Q: The target is the probable chemoreceptor glutamine deamidase CheD from Methanocella: MGDIAVARNAGILTIIGLGSCVGVALYYPKGRIGGLAHIMLPDSSRSRPGTVMEKYADVGLPTMVDRMKKLGADPIGMTARLVGGASMFKGPAGNGTGVFNIGESNVAACRNCLKAQKIRIAGEEVLGNKGRTMRFDLATGKIVVRYVDGVTLEL

The starting nanobody, numbered sequentially, is: QVQLQESGGGSVQPGGSLTLSCAASGYTSGIRQEGWFRQAPGKENEGVAAIVVELEWPTYADSVKGRFTISRDNAKDTVYLRMNSLKPEDTAIYYCASLLYDPRTLLYYNYWGQGTQVTVSS

Computed backbone of the complex, before any changes:
């Protein structure tokens, strides 16, 4: 699976091993049209040539929306759910780790892009310091998040 | 065993330049982010710059933006911090740091170097 998957009617879309990356699920229930994007970096302004641009929130999310629109989805009728964006670095006591905290930047970028697309965020399981796996069932619109210790939750 | 070795510290006049290096060894596979912290006398540690291995998305503290450049030589497994237009307030011990994330196990690890002194004074 590439960085973006879009489908309709049925199927399970999965991202395994979300650390600082953010999984963005979009669902348009009227047509059971869904998308799942694996966002690794907040924006393409610092990209190097030859990089797969869909890894950046500012490119990947509009691309996913466009693909869903081609299947008949309307952004006003979509909802979004975000998973990931963990802080994977713990510095020495008392330091600021902002330059290392790409997860927070990814979440902020995804939220900003979705707001610009006028897509409502219906749920989030983001930030914190633990890795996650995300499963998105297109038939129901349900998302299950799993942690390494086996704990799961429905988002 | 993961090791980070800094080099390139020293004394310079205000306005001078230095380049720090951090050579890494002993990593297992995984996703890495690397960068630099500094600790000035009487102050808390400050994150200075970081870069995502392979994707190169650099990040800088506001206090160094436009003056410092982080870069990486993937063949040498070495990250660099080029410091231009140095000021007395840049005086600090600079530490190389890294994060290794294994998406298979969902575990992550942080590693630190020993530090290298940078002094900016007349």
């Amino acid at each position: 699976m590439g960085d973006i998957a879009v489908a309709r009617n049925a199927g399970i879309l999965t991202i395994i091993g979300l650390g600082s990356c953010v999984g963005v699920a979009l669902y348009y229930p009227k047509g059971r049209i869904g998308g799942l994007a694996h966002i690794m970096l907040p924006d393409s302004s610092r990209s190097r040539p030859g990089t797969v641009m869909e890894k950046y929130a500012d490119v990947g999310l509009p691309t996913m929306v466009d693909r869903m629109k081609k299947l008949g989805a309307d952004p006003i009728g979509m909802t979004a759910r975000l998973v990931g964006g963990a802080s994977m670095f713990k510095g020495p006591a008392g330091n600021g780790t902002g330059v290392f905290n790409i997860g927070e930047s990814n979440v902020a970028a995804c939220r900003n892009c979705l707001k610009a697309q006028k897509i409502r965020i219906a749920g989030e399981e983001v930030l914190g310091n633990k890795g996650r796996t995300m499963r998105f069932d297109l038939a129901t619109g349900k998302i299950v998040v799993r942690y390494v210790d086996g704990v799961t939750l429905e988002l | 065993q993961v090791q980070l070795q800094e080099s390139g510290g020293g004394s310079v006049q205000p306005g001078g330049s230095l380049t720090l290096s951090c050579a890494a060894s002993g990593y297992t596979s995984g996703i890495r982010q690397e960068g630099w912290f500094r600790q000035a006398p009487g102050k808390e540690n400050e994150g200075v710059a970081a870069i995502v291995v392979e994707l190169e998305w650099p990040t800088y503290a506001d206090s160094v933006k436009g003056r410092f450049t982080i870069s990486r030589d993937n063949a040498k497994d070495t990250v660099y911090l080029r410091m231009n237009s140095l000021k007395p307030e840049d005086t600090a011990i600079y530490y190389c740091a890294s994060l290794l994330y294994d998406p298979r196990t969902l575990l992550y690890y942080n590693y630190w170097g020993q530090g290298t002194q940078v002094t900016v004074s007349s």

All structures and binding effects here come from computation, with nothing measured.

What does L99T+T105I do? In CDR3, Leu99 rests on the target's Met88 and Phe89, while Thr105 grazes its Val148.

A: It is predicted to destabilize the complex greatly, leaving no reliable pose. Threonine may be too short and polar for that hydrophobic patch, though either mutation could be responsible.

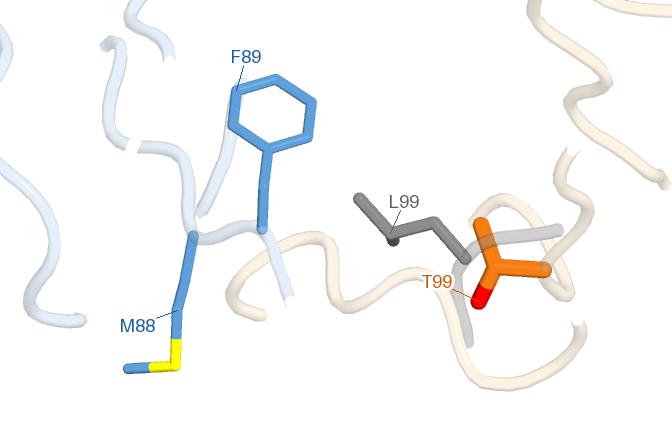
L99T beside target Met88 and Phe89, with old side chains gray, new ones orange and target residues blue throughout the close-ups. Dashes in these pictures mark polar contacts in a single prediction; the text follows the consensus of the predictions, so the two can differ.

Q: And V52A+P103L? Val52 in CDR2 brushes target Leu41, and Pro103 in CDR3 lies against target Gly17.

A: The pair is predicted to destabilize the complex, and its placement becomes uncertain. Losing proline's rigidity or valine's bulk could explain it.

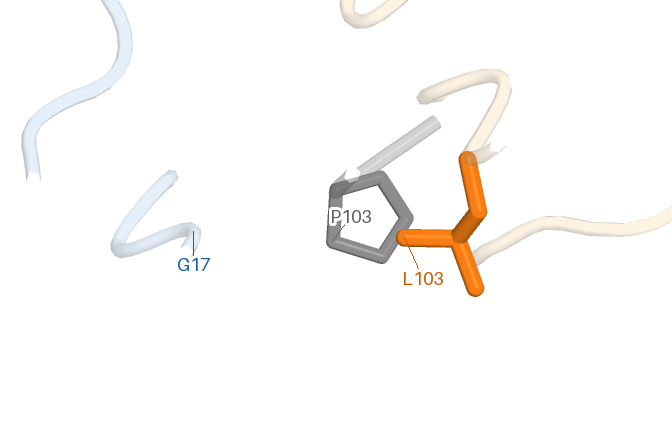
P103L overlaid on the earlier pose, near target Gly17.

Q: Next is E34G+P58R. Glu34 in CDR1 skims target Phe100; Pro58 in CDR2 contacts target Arg46 and hydrogen-bonds to it through the backbone.

A: These are predicted to destabilize the complex severely, with no dependable pose. The new arginine might repel Arg46, and glycine might loosen CDR1.

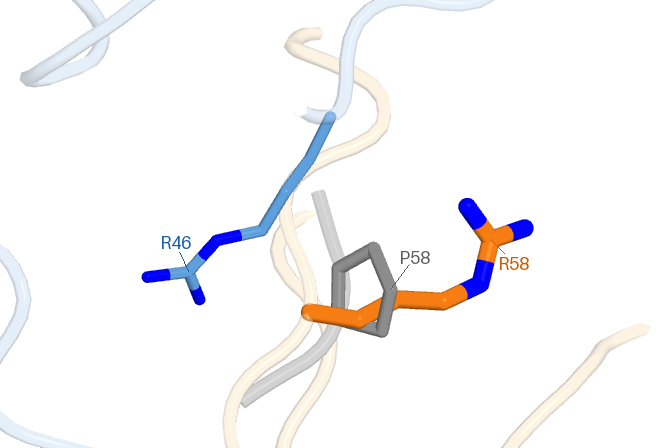
P58R overlaid on the earlier pose, near target Arg46.

Q: What about E34Y+G35W, where both original residues only graze target Phe100?

A: A large destabilization is predicted, and the binder finds no convincing position. Such bulky rings may not fit at the base of CDR1.

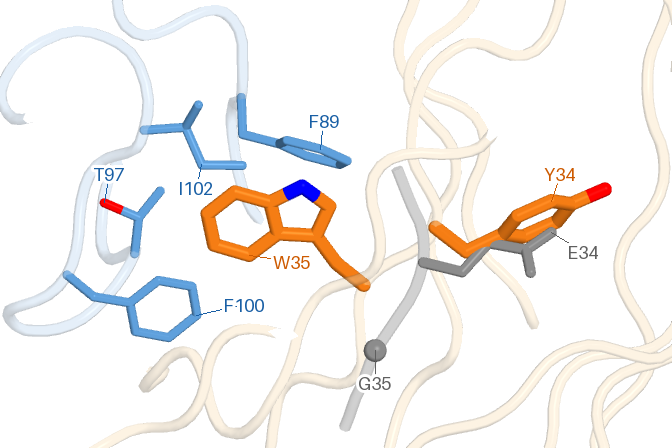
E34Y+G35W near target Phe89, Thr97 and Phe100.

Q: W57Y changes a CDR2 tryptophan that lies against target Leu41, Pro42, Arg46 and Ile102 and hydrogen-bonds to the Asp43 backbone. What follows?

A: It is predicted to stabilize the complex greatly and becomes the working design. Tyrosine keeps the packing and hydrogen-bonds to Arg46 instead, while binder Leu55 reaches target Met40 and binder Leu106 reaches target Arg132. The smaller ring probably lets the binder settle better.

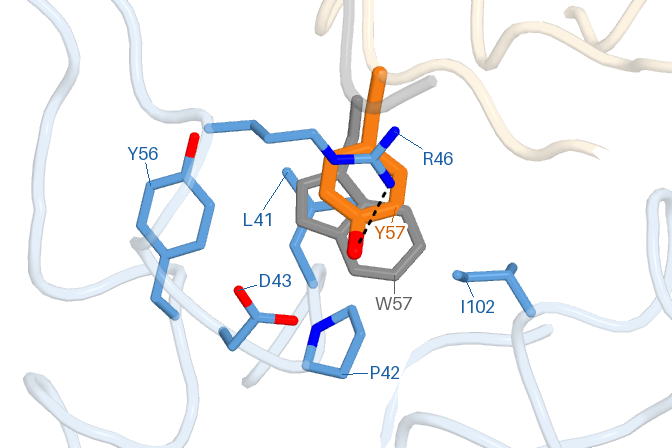
W57Y among target Leu41, Pro42, Asp43, Arg46 and Ile102.

Q: How does Y101F+N110T fare? In CDR3, Tyr101 covers target Gly17 to Gly19, Met88 and Gly131, hydrogen-bonding to the Gly17 and Leu18 backbone. Asn110 touches target Phe89 and bonds to the Met88 backbone.

A: The variant is predicted to destabilize the complex. Those hydrogen bonds disappear, as does the ring's contact with Met88. Exposed target backbone probably favors polar partners here.

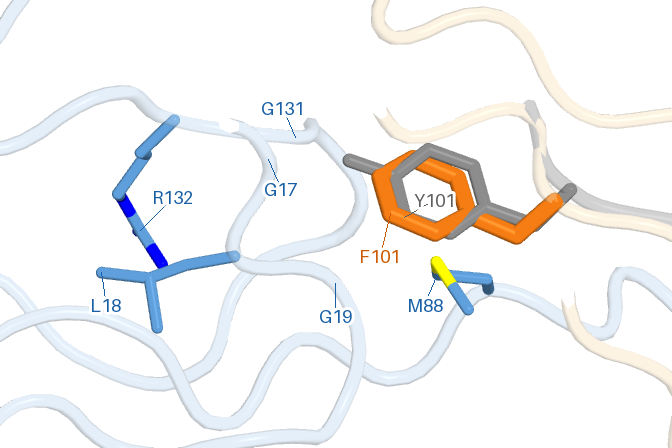
Y101F beside target Gly17, Leu18, Gly19 and Met88.

Q: And A50P+L55R in CDR2? Ala50 meets target Val99 and Phe100; Leu55 meets target Met40, Leu41 and Lys55.

A: The prediction is strong destabilization, without a trustworthy pose. Proline could distort the strand, and arginine would bring positive charge to a greasy patch beside Lys55.

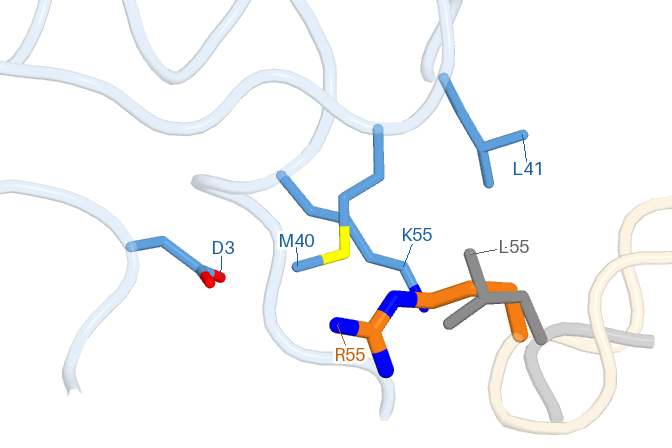
L55R near target Met40, Leu41 and Lys55.

Q: S98G+Y108R alters CDR3, where Ser98 brushes target Phe89, and Tyr108 rests on target Met88 and hydrogen-bonds to the Asn129 backbone. The result?

A: Together they are predicted to destabilize the complex. Arginine keeps those contacts and adds a bond to the target's Ser87 backbone, but sits near its Lys90. Repulsion, or extra flexibility from glycine, may outweigh the gain.

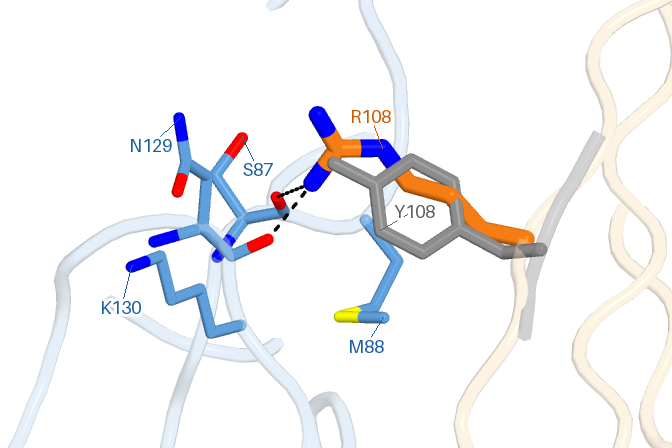
Y108R near target Ser87, Met88 and Asn129.

Q: What about T59Y? This CDR2 threonine touches target Val99 and hydrogen-bonds to its backbone.

A: It is predicted to destabilize the complex sharply. Tyrosine reaches target Ile102 and Ser105, but the pose shifts, parting binder Tyr57 from Ile102 and binder Gln33 from target Phe100. In this setting, the ring seems to fit only at its neighbors' expense.

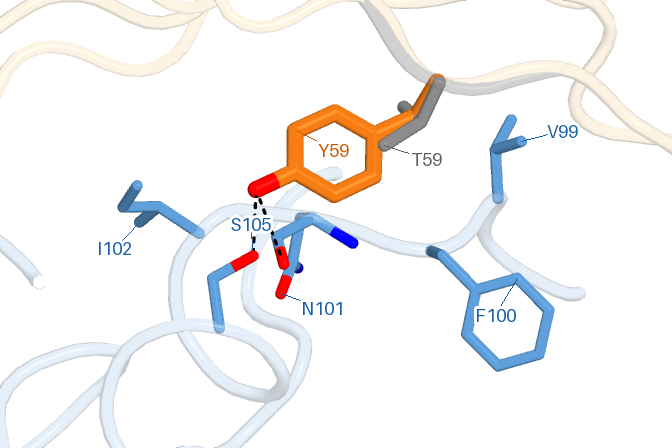
T59Y near target Val99, Ile102 and Ser105, with the old binder overlaid on the new pose.

Q: In E34Y+E56W, Glu34 grazes target Phe100, and Glu56 in CDR2 forms a salt bridge with target Arg48. What happens?

A: Destabilization is predicted. Tyr34 still hardly touches, and Trp56 lies against Arg48 without the charge pairing. Binder Tyr57 also loses its bond to target Arg46. A new salt bridge from binder Glu54 to target Lys55 apparently cannot compensate.

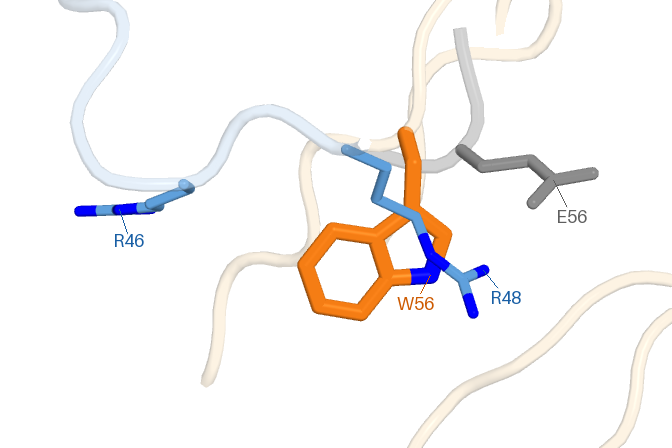
E56W beside target Arg46 and Arg48.

Q: Y57F+Y101F removes the hydroxyls from tyrosines that bond to target Arg46 and to the target's Gly17 and Leu18 backbone. Does that matter?

A: The change is predicted to destabilize the complex. Both rings keep their packing but lose their hydrogen bonds, suggesting that at least one hydroxyl contributes.

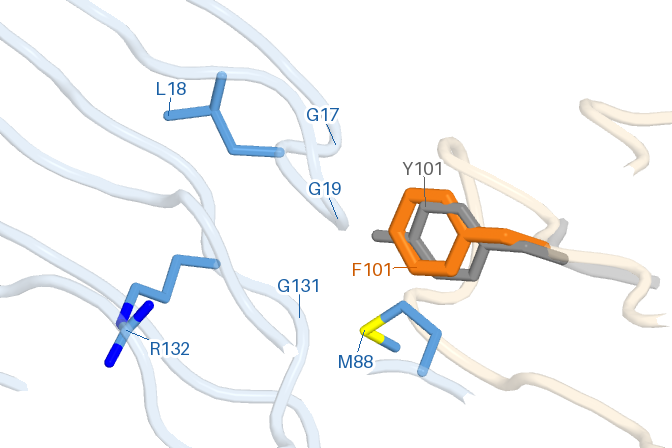
Y101F near target Gly17, Leu18 and Met88.

Q: And Y108W, replacing the tyrosine that contacts target Met88 and Asn129?

A: This is predicted to destabilize the complex. Tryptophan stays on Met88 and reaches target Gly19 and Ala86, but the Asn129 bond goes, and binder Tyr101 loses Met88. The larger ring may crowd the loop.

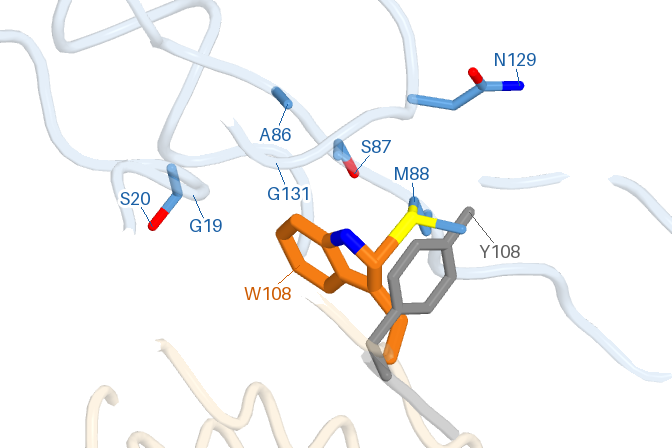
Y108W among target Gly19, Ala86, Met88 and Asn129.

Q: What does Q33W do? Gln33 in CDR1 sits against target Phe100.

A: It is predicted to destabilize the complex markedly. Tryptophan adds contact with target Ile102, but the binder shifts, its Tyr57 leaving Ile102 and its Leu55 leaving target Met40. The bulk probably displaces CDR2.

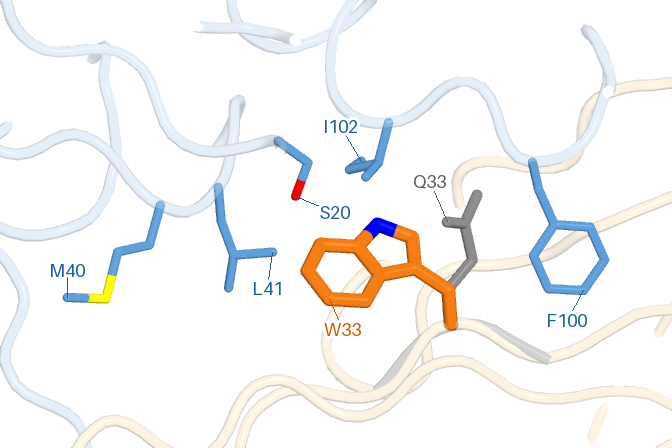
Q33W near target Phe100 and Ile102, with the old binder overlaid on the new pose.

Q: Consider P58L+Y108V. Pro58 bonds through its backbone to target Arg46, and Tyr108 contacts target Met88 and Asn129.

A: The predicted destabilization is large. Leu58 scarcely reaches Arg46, and Val108 keeps Met88 but cannot bond to Asn129. Binder Asn110 also loses its bond to Met88, so both loops may be less well anchored.

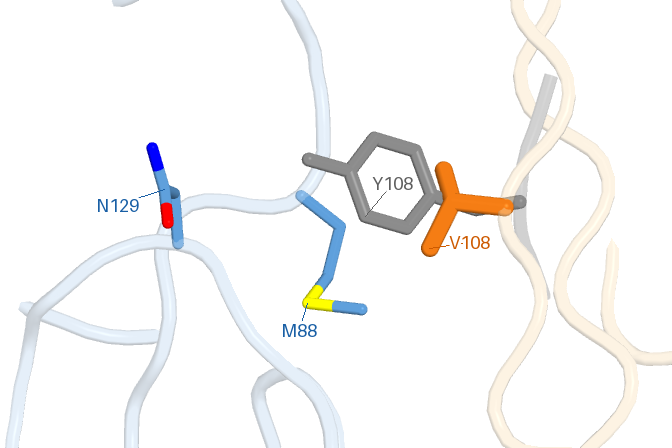
Y108V beside target Met88 and Asn129.

Q: How about R32K+L55F? Arg32 in CDR1 has no lasting target contact, while Leu55 lies on target Met40, Leu41 and Lys55.

A: The pair is predicted to stabilize the complex and joins the working design. Phenylalanine keeps those partners, while binder Val52 packs against Leu41 and binder Tyr57 against target Tyr56. Lys32 makes no steady contact, so better hydrophobic filling is plausible, though the mutations are not separated.

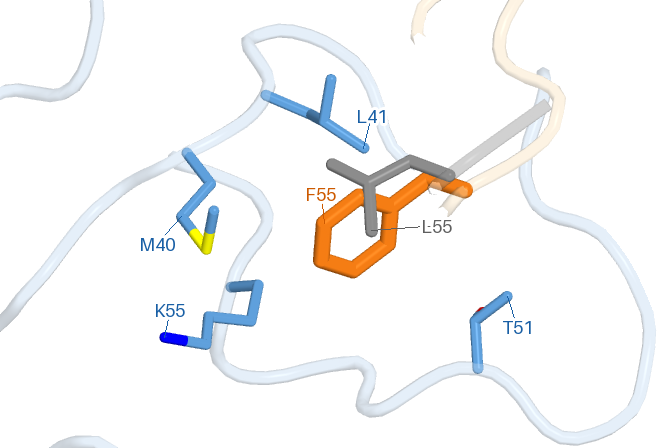
L55F against target Met40, Leu41, Thr51 and Lys55.

Q: Next, Y101P+L106N. Tyr101 packs and bonds around target Gly17 and Leu18; Leu106, also in CDR3, touches target Gly17, Gly131, Tyr147 and Val148.

A: This is predicted to destabilize the complex heavily. Pro101 loses steady contact, Asn106 merely brushes target Met88 and Val148, and binder Pro103 leaves Gly17. Without these large side chains, the loop tip seems to lift away.

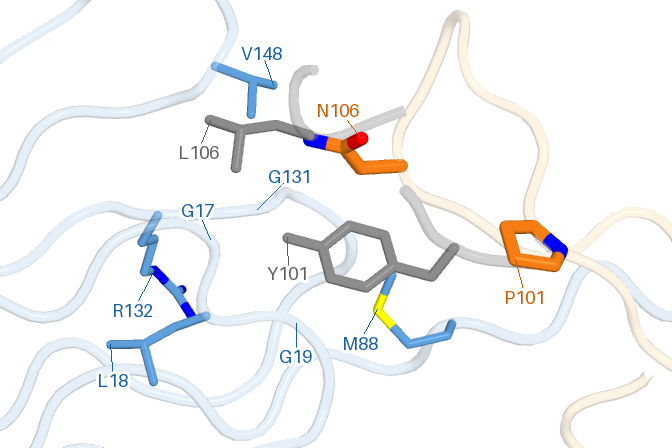
Y101P+L106N near target Gly17, Leu18, Met88 and Val148.

Q: And Y108L alone, at the tyrosine contacting target Met88 and Asn129?

A: A strong destabilization is predicted. Leucine still touches Met88, but the Asn129 bond and binder Asn110's bond to Met88 both vanish, as with valine. Hydrophobic contact alone appears insufficient.

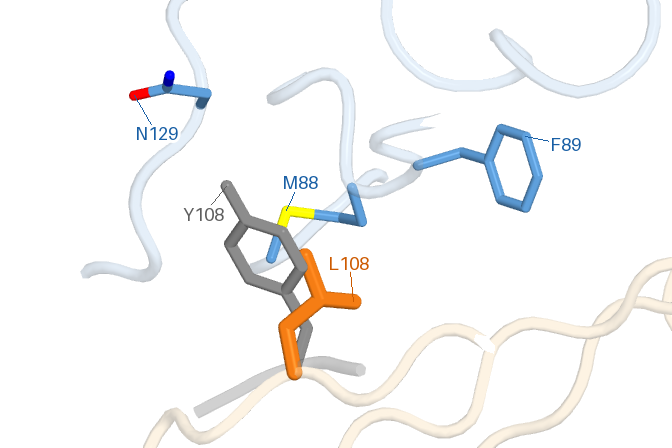
Y108L near target Met88, Phe89 and Asn129.

Q: What about G30S+T59Y? Gly30 in CDR1 has no stable target contact, and Thr59 rests on target Val99.

A: This variant is predicted to stabilize the complex and becomes the working design. Tyr59 lies on target Phe100 and Ile102, and binder Phe55 gains target Tyr56, although binder Tyr101 loses its bond to target Gly17. T59Y alone fared badly earlier, so its effect presumably depends on Ser30, the intervening R32K+L55F, or both. Ser30 makes no steady contact, and the contacts do not explain the reversal.

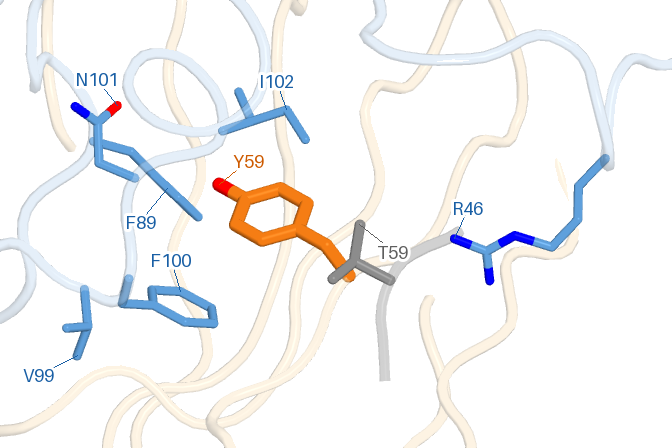
T59Y near target Val99, Phe100 and Ile102.

Q: Which design is best overall?

A: The one carrying G30S+R32K+L55F+W57Y+T59Y, which is predicted to stabilize the complex greatly relative to the start, with a confidently modelled interface.

Its sequence is: QVQLQESGGGSVQPGGSLTLSCAASGYTSSIKQEGWFRQAPGKENEGVAAIVVEFEYPYYADSVKGRFTISRDNAKDTVYLRMNSLKPEDTAIYYCASLLYDPRTLLYYNYWGQGTQVTVSS

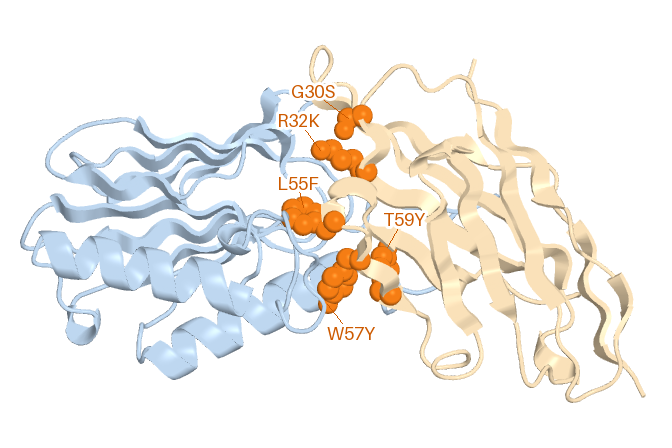
The final complex, with the target pale blue, the binder pale orange and the mutated side chains as orange spheres.

Q: What does this target want from a binder?

A: The predictions favor aromatic CDR2 side chains: Phe55 on the target's Met40 and Leu41 patch, Tyr57 by its Pro42 and Ile102, and, in the right setting, Tyr59 on its Phe100. Acidic binder Glu56 complements target Arg48.

The target's loop from Met88 to Pro92 takes hydrophobic cover from binder Phe37, Leu99 and Trp112, with hydrogen bonds from binder Asn110. Tyrosine is favored at binder positions 101 and 108, offering both a ring and a hydroxyl. In the final model, Tyr108 bonds to the target's Gly17 and Gly19 backbone, while Tyr57 and Tyr101 contribute packing.

The predictions disfavor tryptophan at binder positions 33, 57 and 108, and aliphatic replacements for Tyr108. On the weaker evidence of paired mutations, they also disfavor arginine near the target's positive charges, losing Pro58 or Pro103, and polar substitutes for Leu99 or Leu106.